Q: The target is an OmpA-like domain-containing protein from Gammaproteobacteria.

Target sequence: MLWQIIVVFFSINLSLADKVDESSMLKTSNPKIQFLTKYIFKTELPSATRYTISTDALFKEDLSYMPQIDQTLSPIVEASKSARRVLIHAFSDAGLQDRIGVAISNEQAQRVMDYLWFKGINYNVMAAQGMGFSEERLLNNKEVLGDFFNRRIEIDIN

Starting minibinder: SEDEEEEEELEEELEEAEEAVEELKEQLSEIDEDDEEAEREVVEEQIIMARGLAIVLVRLLRDIRAA

Folding the sequences together gives this model.
């Protein structure tokens, strides 16, 4: 009795129909990292949740709040309501002198903390600090990473 | 160790995000400036998101290496 096993690899002509699926290339394969918007990431850490937010989504150039700040920070306000600790770190652009970068990032971190306080979060659970220039962009390929998320706020909630 | 495995996985993910940025920049260069404004905007948003992911991953790597 003869039987045949045919294994057909379709390696295949899937070529151009997949260009829409290239937008799914931006889905993280890491289940702990979520895109909330193009400006906001949510990352699950061992003992905290970290929100990473471009400061361009939070502040105008004069550090006044963007008009959409309520919508932008709504997830963070909700997560902060039951939090034991909310740590706010701000990072500035690489092109500033260290003192100026620290001063701007301190003001940004403080303004985020003030916003959360206005929304009902107790100052006693919050701490805010400007970190100045972030060294993370120096780790790899500066041209690939660009500057957009170097100007950012990280909010750790636990 | 589990920390070494996690670091290796994050480094691979970072390389993938960096490659995605370069691929998206190449796609953007192939779209006519005047012709498909909406298509350009989608690709530009994808570049922003890929760069943001790379920064998140770099930050996680720094956390592991500092611990």
């Amino acid at each position: 009795m003869l039987w045949q096993i045919i294994v057909v690899f379709f390696s295949i002509n899937l070529s151009l129909a997949d260009k829409v699926d290239e937008s799914s290339m931006l889905k993280t394969s890491n289940p702990k990292i979520q895109f909330l918007t193009k400006y906001i990431f949510k990352t699950e850490l061992p003992s905290a949740t970290r929100y990473t937010i471009s400061t361009d989504a939070l502040f105008k150039e004069d550090l006044s709040y963007m008009p959409q700040i309520d919508q932008t920070l709504s997830p963070i306000v909700e997560a902060s309501k039951s939090a034991r600790r909310v740590l706010i770190h701000a990072f500035s652009d690489a092109g500033l002198q260290d003192r100026i970068g620290v001063a701007i990032s301190n003001e940004q971190a403080q303004r985020v903390m003030d916003y959360l306080w206005f929304k009902g979060i107790n100052y006693n659970v919050m701490a805010a600090q400007g970190m100045g220039f972030s060294e993370e962009r120096l780790l790899n390929n500066k041209e690939v990473l660009g500057d957009f998320f170097n100007r950012r706020i990280e909010i750790d909630i636990n | 160790s589990e920390d070494e495995e996690e670091e290796e996985e994050l480094e691979e993910e970072l390389e993938e995000a960096e490659e995605a940025v370069e691929e998206l920049k190449e796609q953007l260069s192939e779209i006519d400036e005047d012709d498909e404004e909406a298509e350009r905007e989608v690709v530009e948003e994808q570049i922003i998101m890929a760069r943001g992911l790379a920064i998140v991953l770099v930050r996680l790597l720094r956390d592991i290496r500092a611990a």

A: All structures and binding outcomes here are computed predictions, not measurements.

Q: In the first trial, does Glu18→Asp, in the binder's first helix, make the association less stable?

A: No, predicted stability is about the same. Glu18 rests against the target's Val144, while the shorter Asp forms a salt bridge with its Arg137 in a shifted pose. The gains and losses seem to cancel, and the starting design remains the incumbent.

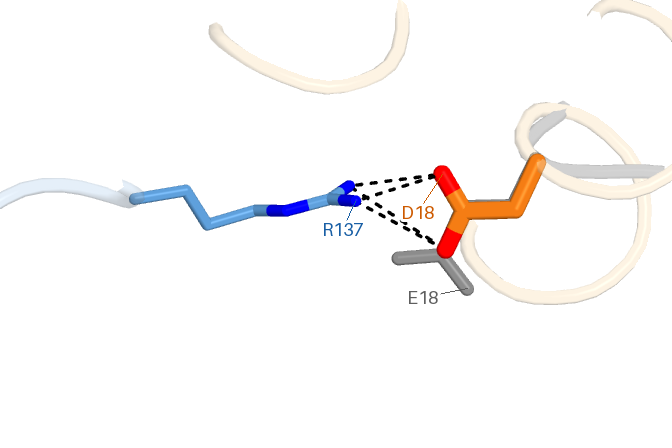
Glu18→Asp near target Arg137, with the old binder laid onto the new pose, the old side chain gray, the new one orange and target residues blue. These views use one predicted model apiece and draw its polar contacts as dashes; the text counts only contacts that most of the models share.

Q: Should I expect Arg59→Gln, in the second helix, to leave binding intact or change it?

A: Change it, much for the worse, the prediction says. Arg59 forms a salt bridge with the target's Glu154, despite lying near its positive Arg50 and Arg152. Gln still hydrogen-bonds to Glu154 but has no charge, which suggests that the ion pair outweighs the nearby repulsion. Arg59 stays.

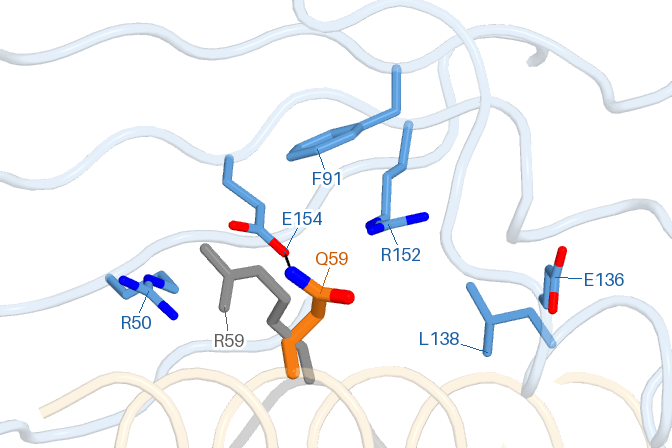
Arg59→Gln among target residues including Arg50, Arg152 and Glu154.

Q: Good or bad for binding: Glu23→Asp, in the first helix?

A: Neither, as modelled. The charge is conserved, and neither side chain makes lasting contact with the target. The pose moves, but the incumbent stands.

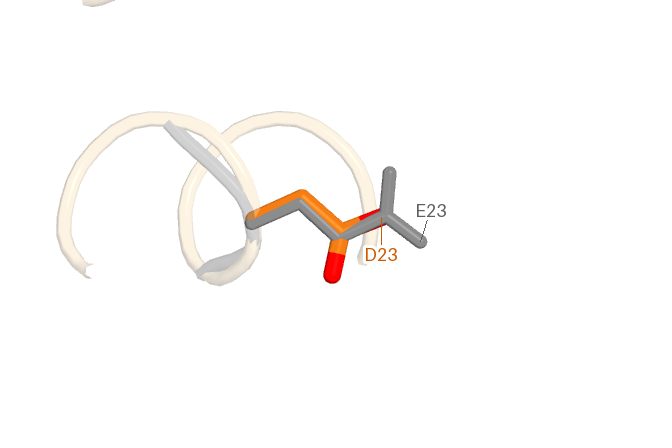
Glu23→Asp, with the old binder laid onto the new pose and no target residue close enough to draw.

Q: Does Ser29→Ala, further along that helix, destabilize the complex?

A: No, computed stability hardly changes. Both residues are clear of the target, so removing the hydroxyl costs no interface bond. The mutation is not kept.

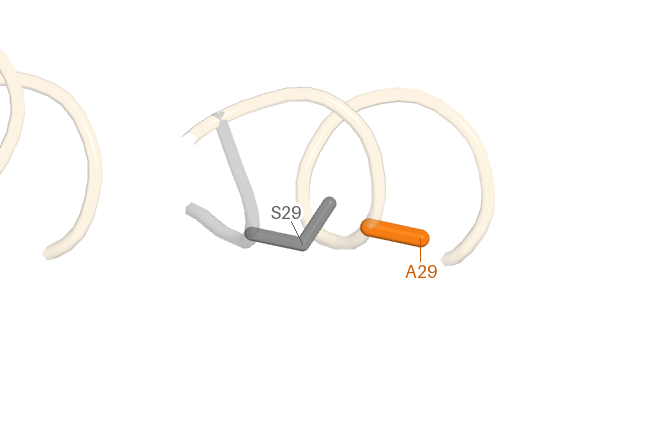
Ser29→Ala, with no target residue close enough to draw.

Q: Should I expect Leu53→Asn, in the second helix, to change binding?

A: Yes, it is predicted to weaken it. Leu53 nestles against the target's Thr28, Ile33 and Phe41, whereas Asn keeps only Thr28. A polar amide is probably a poor partner for the hydrophobic strand residues, and Leu53 stays.

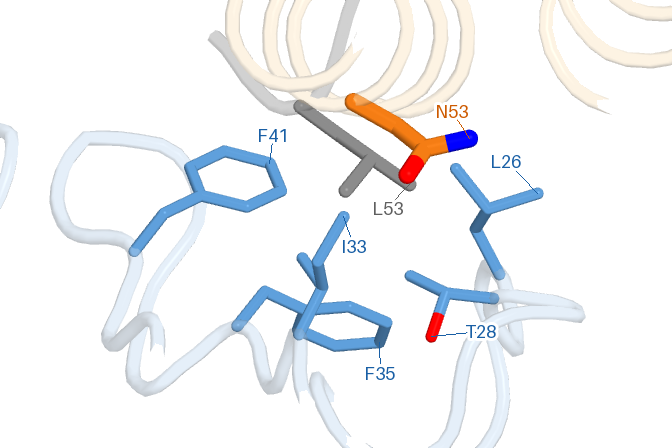
Leu53→Asn beside target residues including Thr28, Ile33 and Phe41.

Q: Good or bad for binding: Arg51→Asp, also in the second helix?

A: Good, in the prediction. Arg51 hydrogen-bonds to the backbone of the target's Val144 and leans on its Leu145. Asp instead bonds to the target backbone at Gly146, Asp147, Phe148 and Phe149, where a loop enters a helix. Backbone NH groups are often exposed at such places, so the short carboxylate plausibly caps the helix. As the pose adjusts, the binder's Lys25 also gains a salt bridge with target Asp147. This design becomes the incumbent.

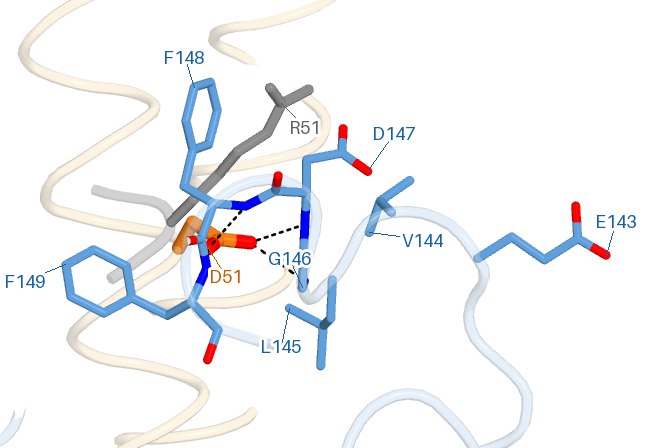
Arg51→Asp beside the target stretch from Glu143 to Phe149.

Q: With Asp51 in place, does Glu18→Ile make the association less stable?

A: No, modelled stability is about the same. In this incumbent, Glu18 hydrogen-bonds to the target's Asn140 and lies against its Lys142 and Leu145. Ile only grazes Lys142, so those contacts appear dispensable. The incumbent is unchanged.

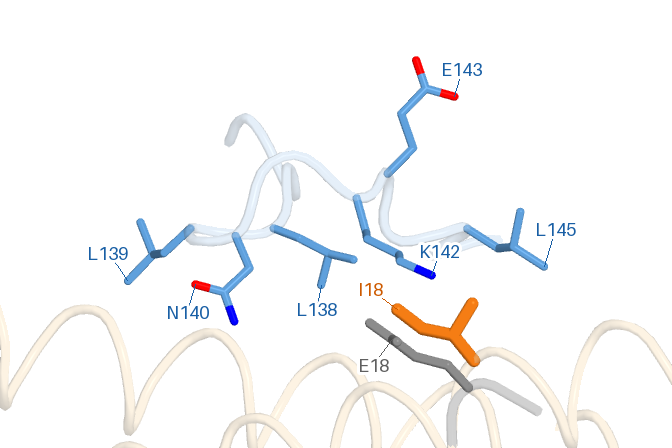
Glu18→Ile near target residues including Asn140, Lys142 and Leu145.

Q: Should I expect Glu6→Arg/Glu13→Lys, both in the first helix, to leave binding intact?

A: No, expect it to change greatly for the worse. Glu6 pairs with the target's Lys32, and Glu13 hydrogen-bonds to its Asn30. Arg6 finds no steady partner, and Lys13 merely brushes target Ile12. Positive charges probably suit this lysine-bearing loop poorly, though the trial cannot divide the blame. Both glutamates stay.

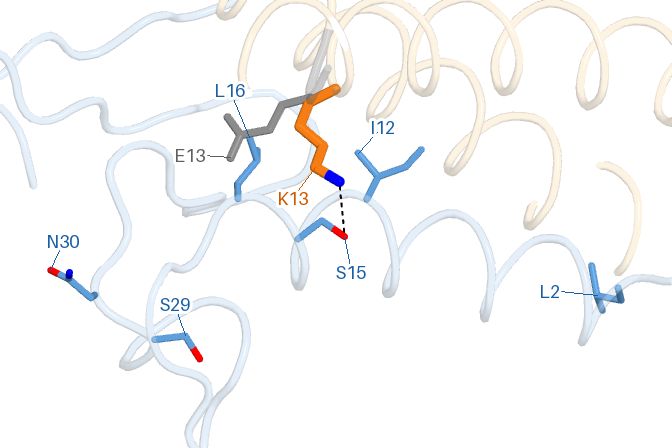
The Glu13→Lys mutation near target residues including Ile12, Ser29 and Asn30.

Q: Good or bad for binding: Lys25→Glu/Gln46→Leu, one in each helix?

A: Very bad, by the prediction, and no reliable binding arrangement emerges. In the incumbent, Lys25 bonds to the target's Val144 backbone and Asp147, while Gln46 only skims its Phe9, Ile12 and Asn13. Glu25 might repel Asp147, but the new contacts are unknown and neither mutation is isolated. Both are dropped.

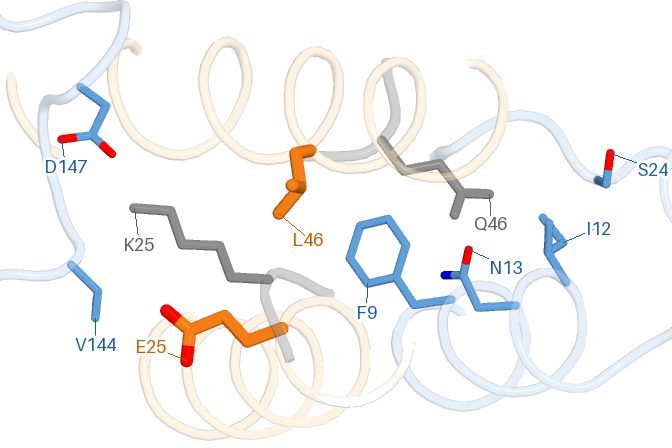
Lys25→Glu/Gln46→Leu laid onto the earlier design's pose, near target residues including Phe9, Ile12, Val144 and Asp147.

Q: Does Ile55→Thr, in the second helix, make the association less stable?

A: Yes, it is computed to be less stable. Ile55 sits against the target's Phe149 and Arg152. Thr keeps both and adds a hydrogen bond to target Arg137, but the pose shifts and the first helix loses contacts with target Lys142 and Val144. The contacts alone do not settle why the balance is unfavorable. The incumbent holds.

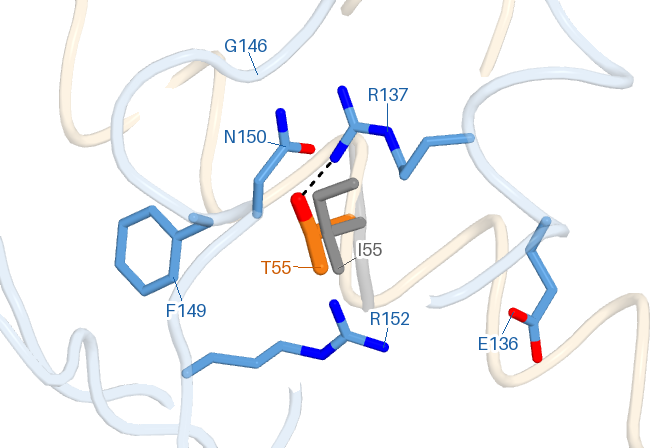
Ile55→Thr among target residues including Arg137, Phe149 and Arg152.

Q: Should I expect Glu13→Gln to leave binding intact or change it?

A: Leave it intact, as modelled. Gln has the same reach as Glu and preserves the hydrogen bond and packing with the target's Asn30, so a negative charge seems unnecessary here. With no clear gain, Glu13 stays.

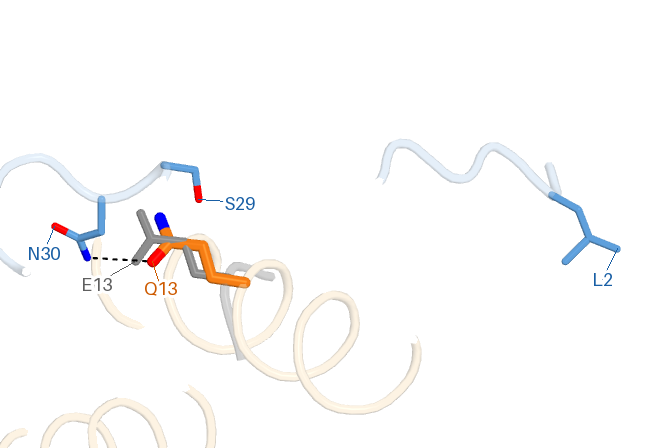
Glu13→Gln near target Leu2, Ser29 and Asn30.

Q: Good or bad for binding: Ile55→Trp/Leu60→Tyr, both in the second helix?

A: Predicted to be very bad. Trp55 reaches beyond the target's Phe149 and Arg152 to its Phe41, Thr52, Glu136, Arg137 and Asn150. Tyr60 keeps Leu60's partners, target Ile33 and Thr43, and adds Lys32 and Leu45. Yet the binder shifts, and its Glu13 loses the hydrogen bond to target Asn30. One or both rings may be too bulky for the helix to seat well, so the pair is discarded.

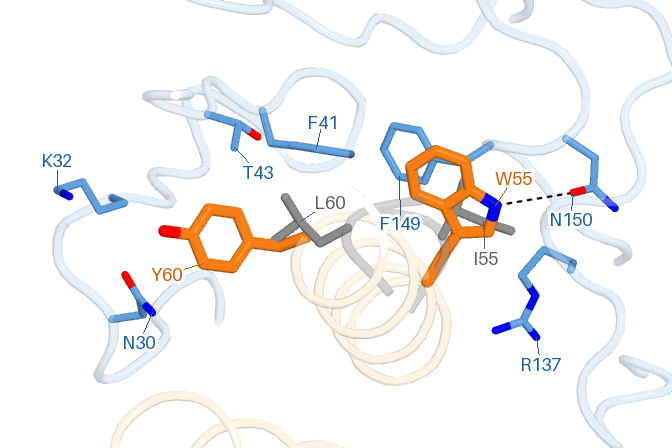
Ile55→Trp/Leu60→Tyr among target residues including Lys32, Phe41, Thr43, Phe149 and Asn150.

Q: Does Glu39→Thr/Val58→Trp, in the same helix, destabilize the complex?

A: Yes, modelled stability falls. Glu39 has no steady partner, and Thr scarcely reaches the target's Leu16. Val58 fits against the target's Glu136 and Leu139, whereas Trp makes only glancing contact with that loop and Arg152. The large ring may fit poorly, but its effect is not separated from that of Thr39. Neither is kept.

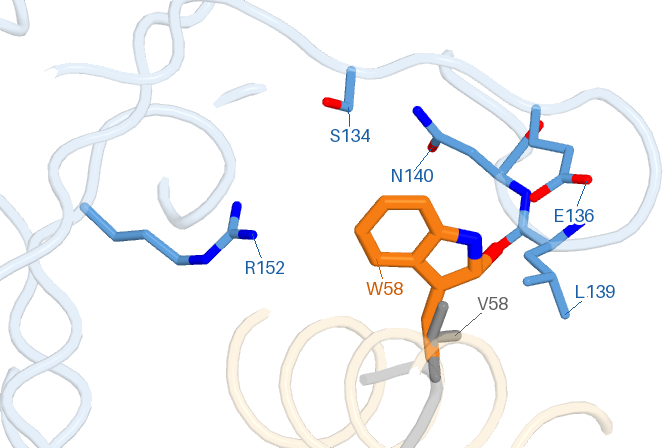
The Val58→Trp mutation near target residues including Ser134, Glu136, Leu139 and Arg152.

Q: Should I expect Ile55→Thr/Val58→Ala to leave binding intact or change it?

A: Change it, for the better, in the prediction. Thr55 retains the target's Phe149 and Arg152, while Ala58 trades Val's contacts with target Glu136 and Leu139 for one with Arg137. The binder's Val56 also gains target Thr43, although the first helix gives up some contacts. Since Thr55 alone fares worse, Ala58 makes the difference in this setting, perhaps by letting the helix settle closer. Whether it would help beside Ile55 is unknown. Both mutations join Asp51 in the new incumbent.

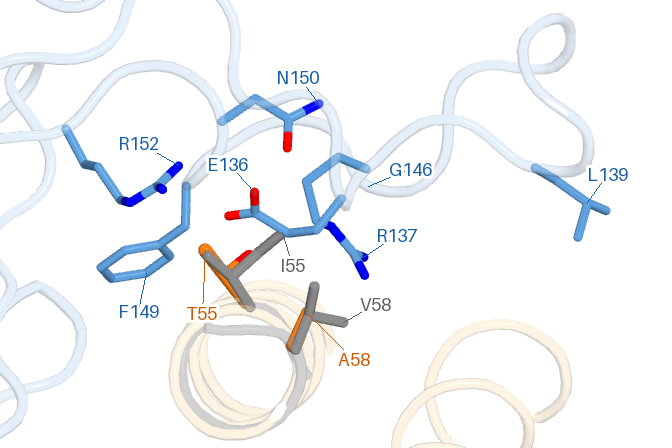
Ile55→Thr/Val58→Ala among target residues including Arg137, Leu139, Phe149 and Arg152.

Q: Good or bad for binding: Leu24→Val/Thr55→Tyr, one in each helix?

A: Very bad, as computed, with no trustworthy placement of the binder. Leu24 has no lasting target contact, while Thr55 lies against the target's Phe149 and Arg152. Tyr may crowd that site, in keeping with the Trp55 variant, but Val24 could also disturb the binder's own helix. The incumbent stays.

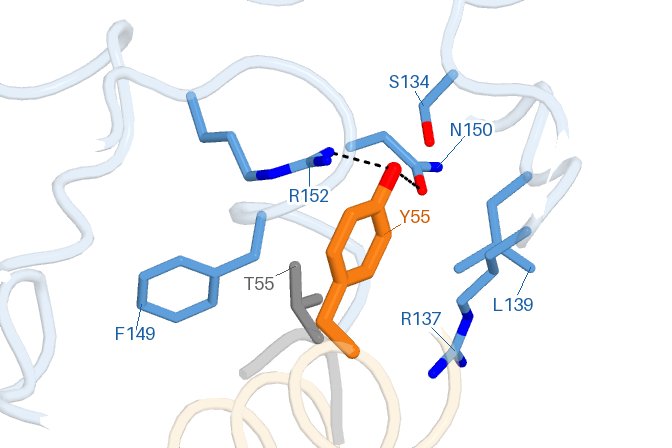
The Thr55→Tyr mutation near target residues including Arg137, Phe149 and Arg152.

Q: Does Glu13→Lys on its own make the association less stable?

A: Yes, predicted stability drops sharply. Lys loses Glu13's hold on the target's Asn30, and in the shifted pose the binder's Glu6 also loses its salt bridge with target Lys32. Since Gln is tolerated, the likely trouble is an added positive charge that cannot accept a hydrogen bond. Glu13 stays.

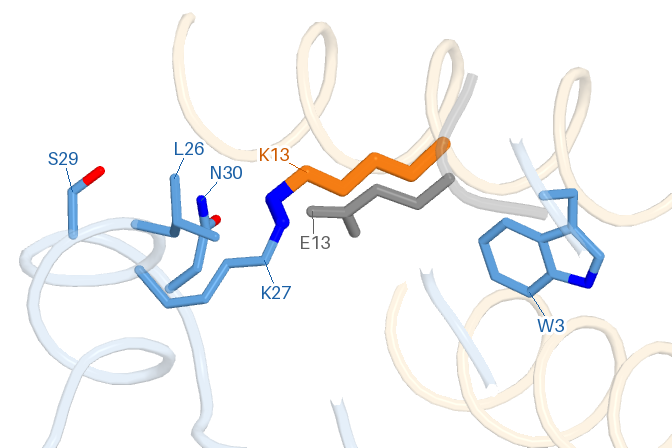
Glu13→Lys near target residues including Lys27, Ser29 and Asn30.

Q: Which design is best overall?

A: The one carrying Arg51→Asp/Ile55→Thr/Val58→Ala. It is predicted to bind far better than the start, with a confidently modelled interface.

Final sequence: SEDEEEEEELEEELEEAEEAVEELKEQLSEIDEDDEEAEREVVEEQIIMADGLATVLARLLRDIRAA

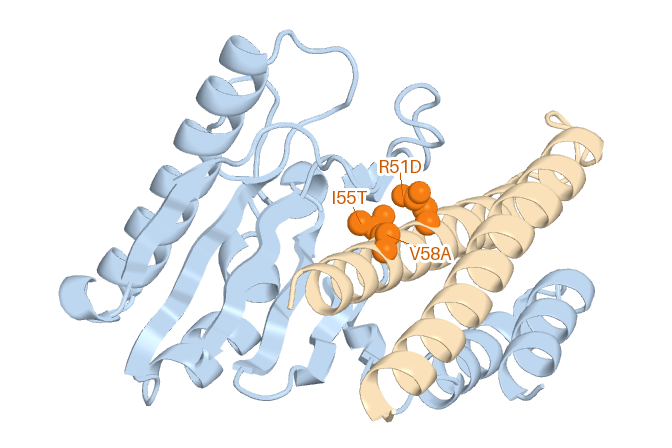
The whole final complex, with the target pale blue, the binder pale orange and the side chains that differ from the start as orange spheres.

Q: What does this target want from a binder?

A: The predictions favor a second helix with hydrophobic side chains along its middle. The binder's Ile48 meets target Phe148, and its Met49, Leu53, Val56, Leu57 and Leu60 cover the patch around target Phe35, Ile33, Phe41 and Thr43. Of these, only Leu53 is varied alone.

Around that patch, they favor Asp51 against the target backbone at Asp147 to Phe149, a positive Arg59 facing target Glu154, and small residues at 55 and 58 together. Untested salt bridges also link the binder's Arg62 to target Glu135 and Glu136, and its Asp63 to target Arg50. In the first helix, position 13 suits Glu or Gln for bonding to target Asn30, and Glu6 pairs with target Lys32, while 18, 23 and 29 tolerate the substitutions tried.

The predictions argue against Lys at 13, Asn at 53, Gln at 59 and Thr55 while Val58 remains. Large aromatics at 55, 58 or 60 also look unfavorable, though that evidence comes only from paired mutations.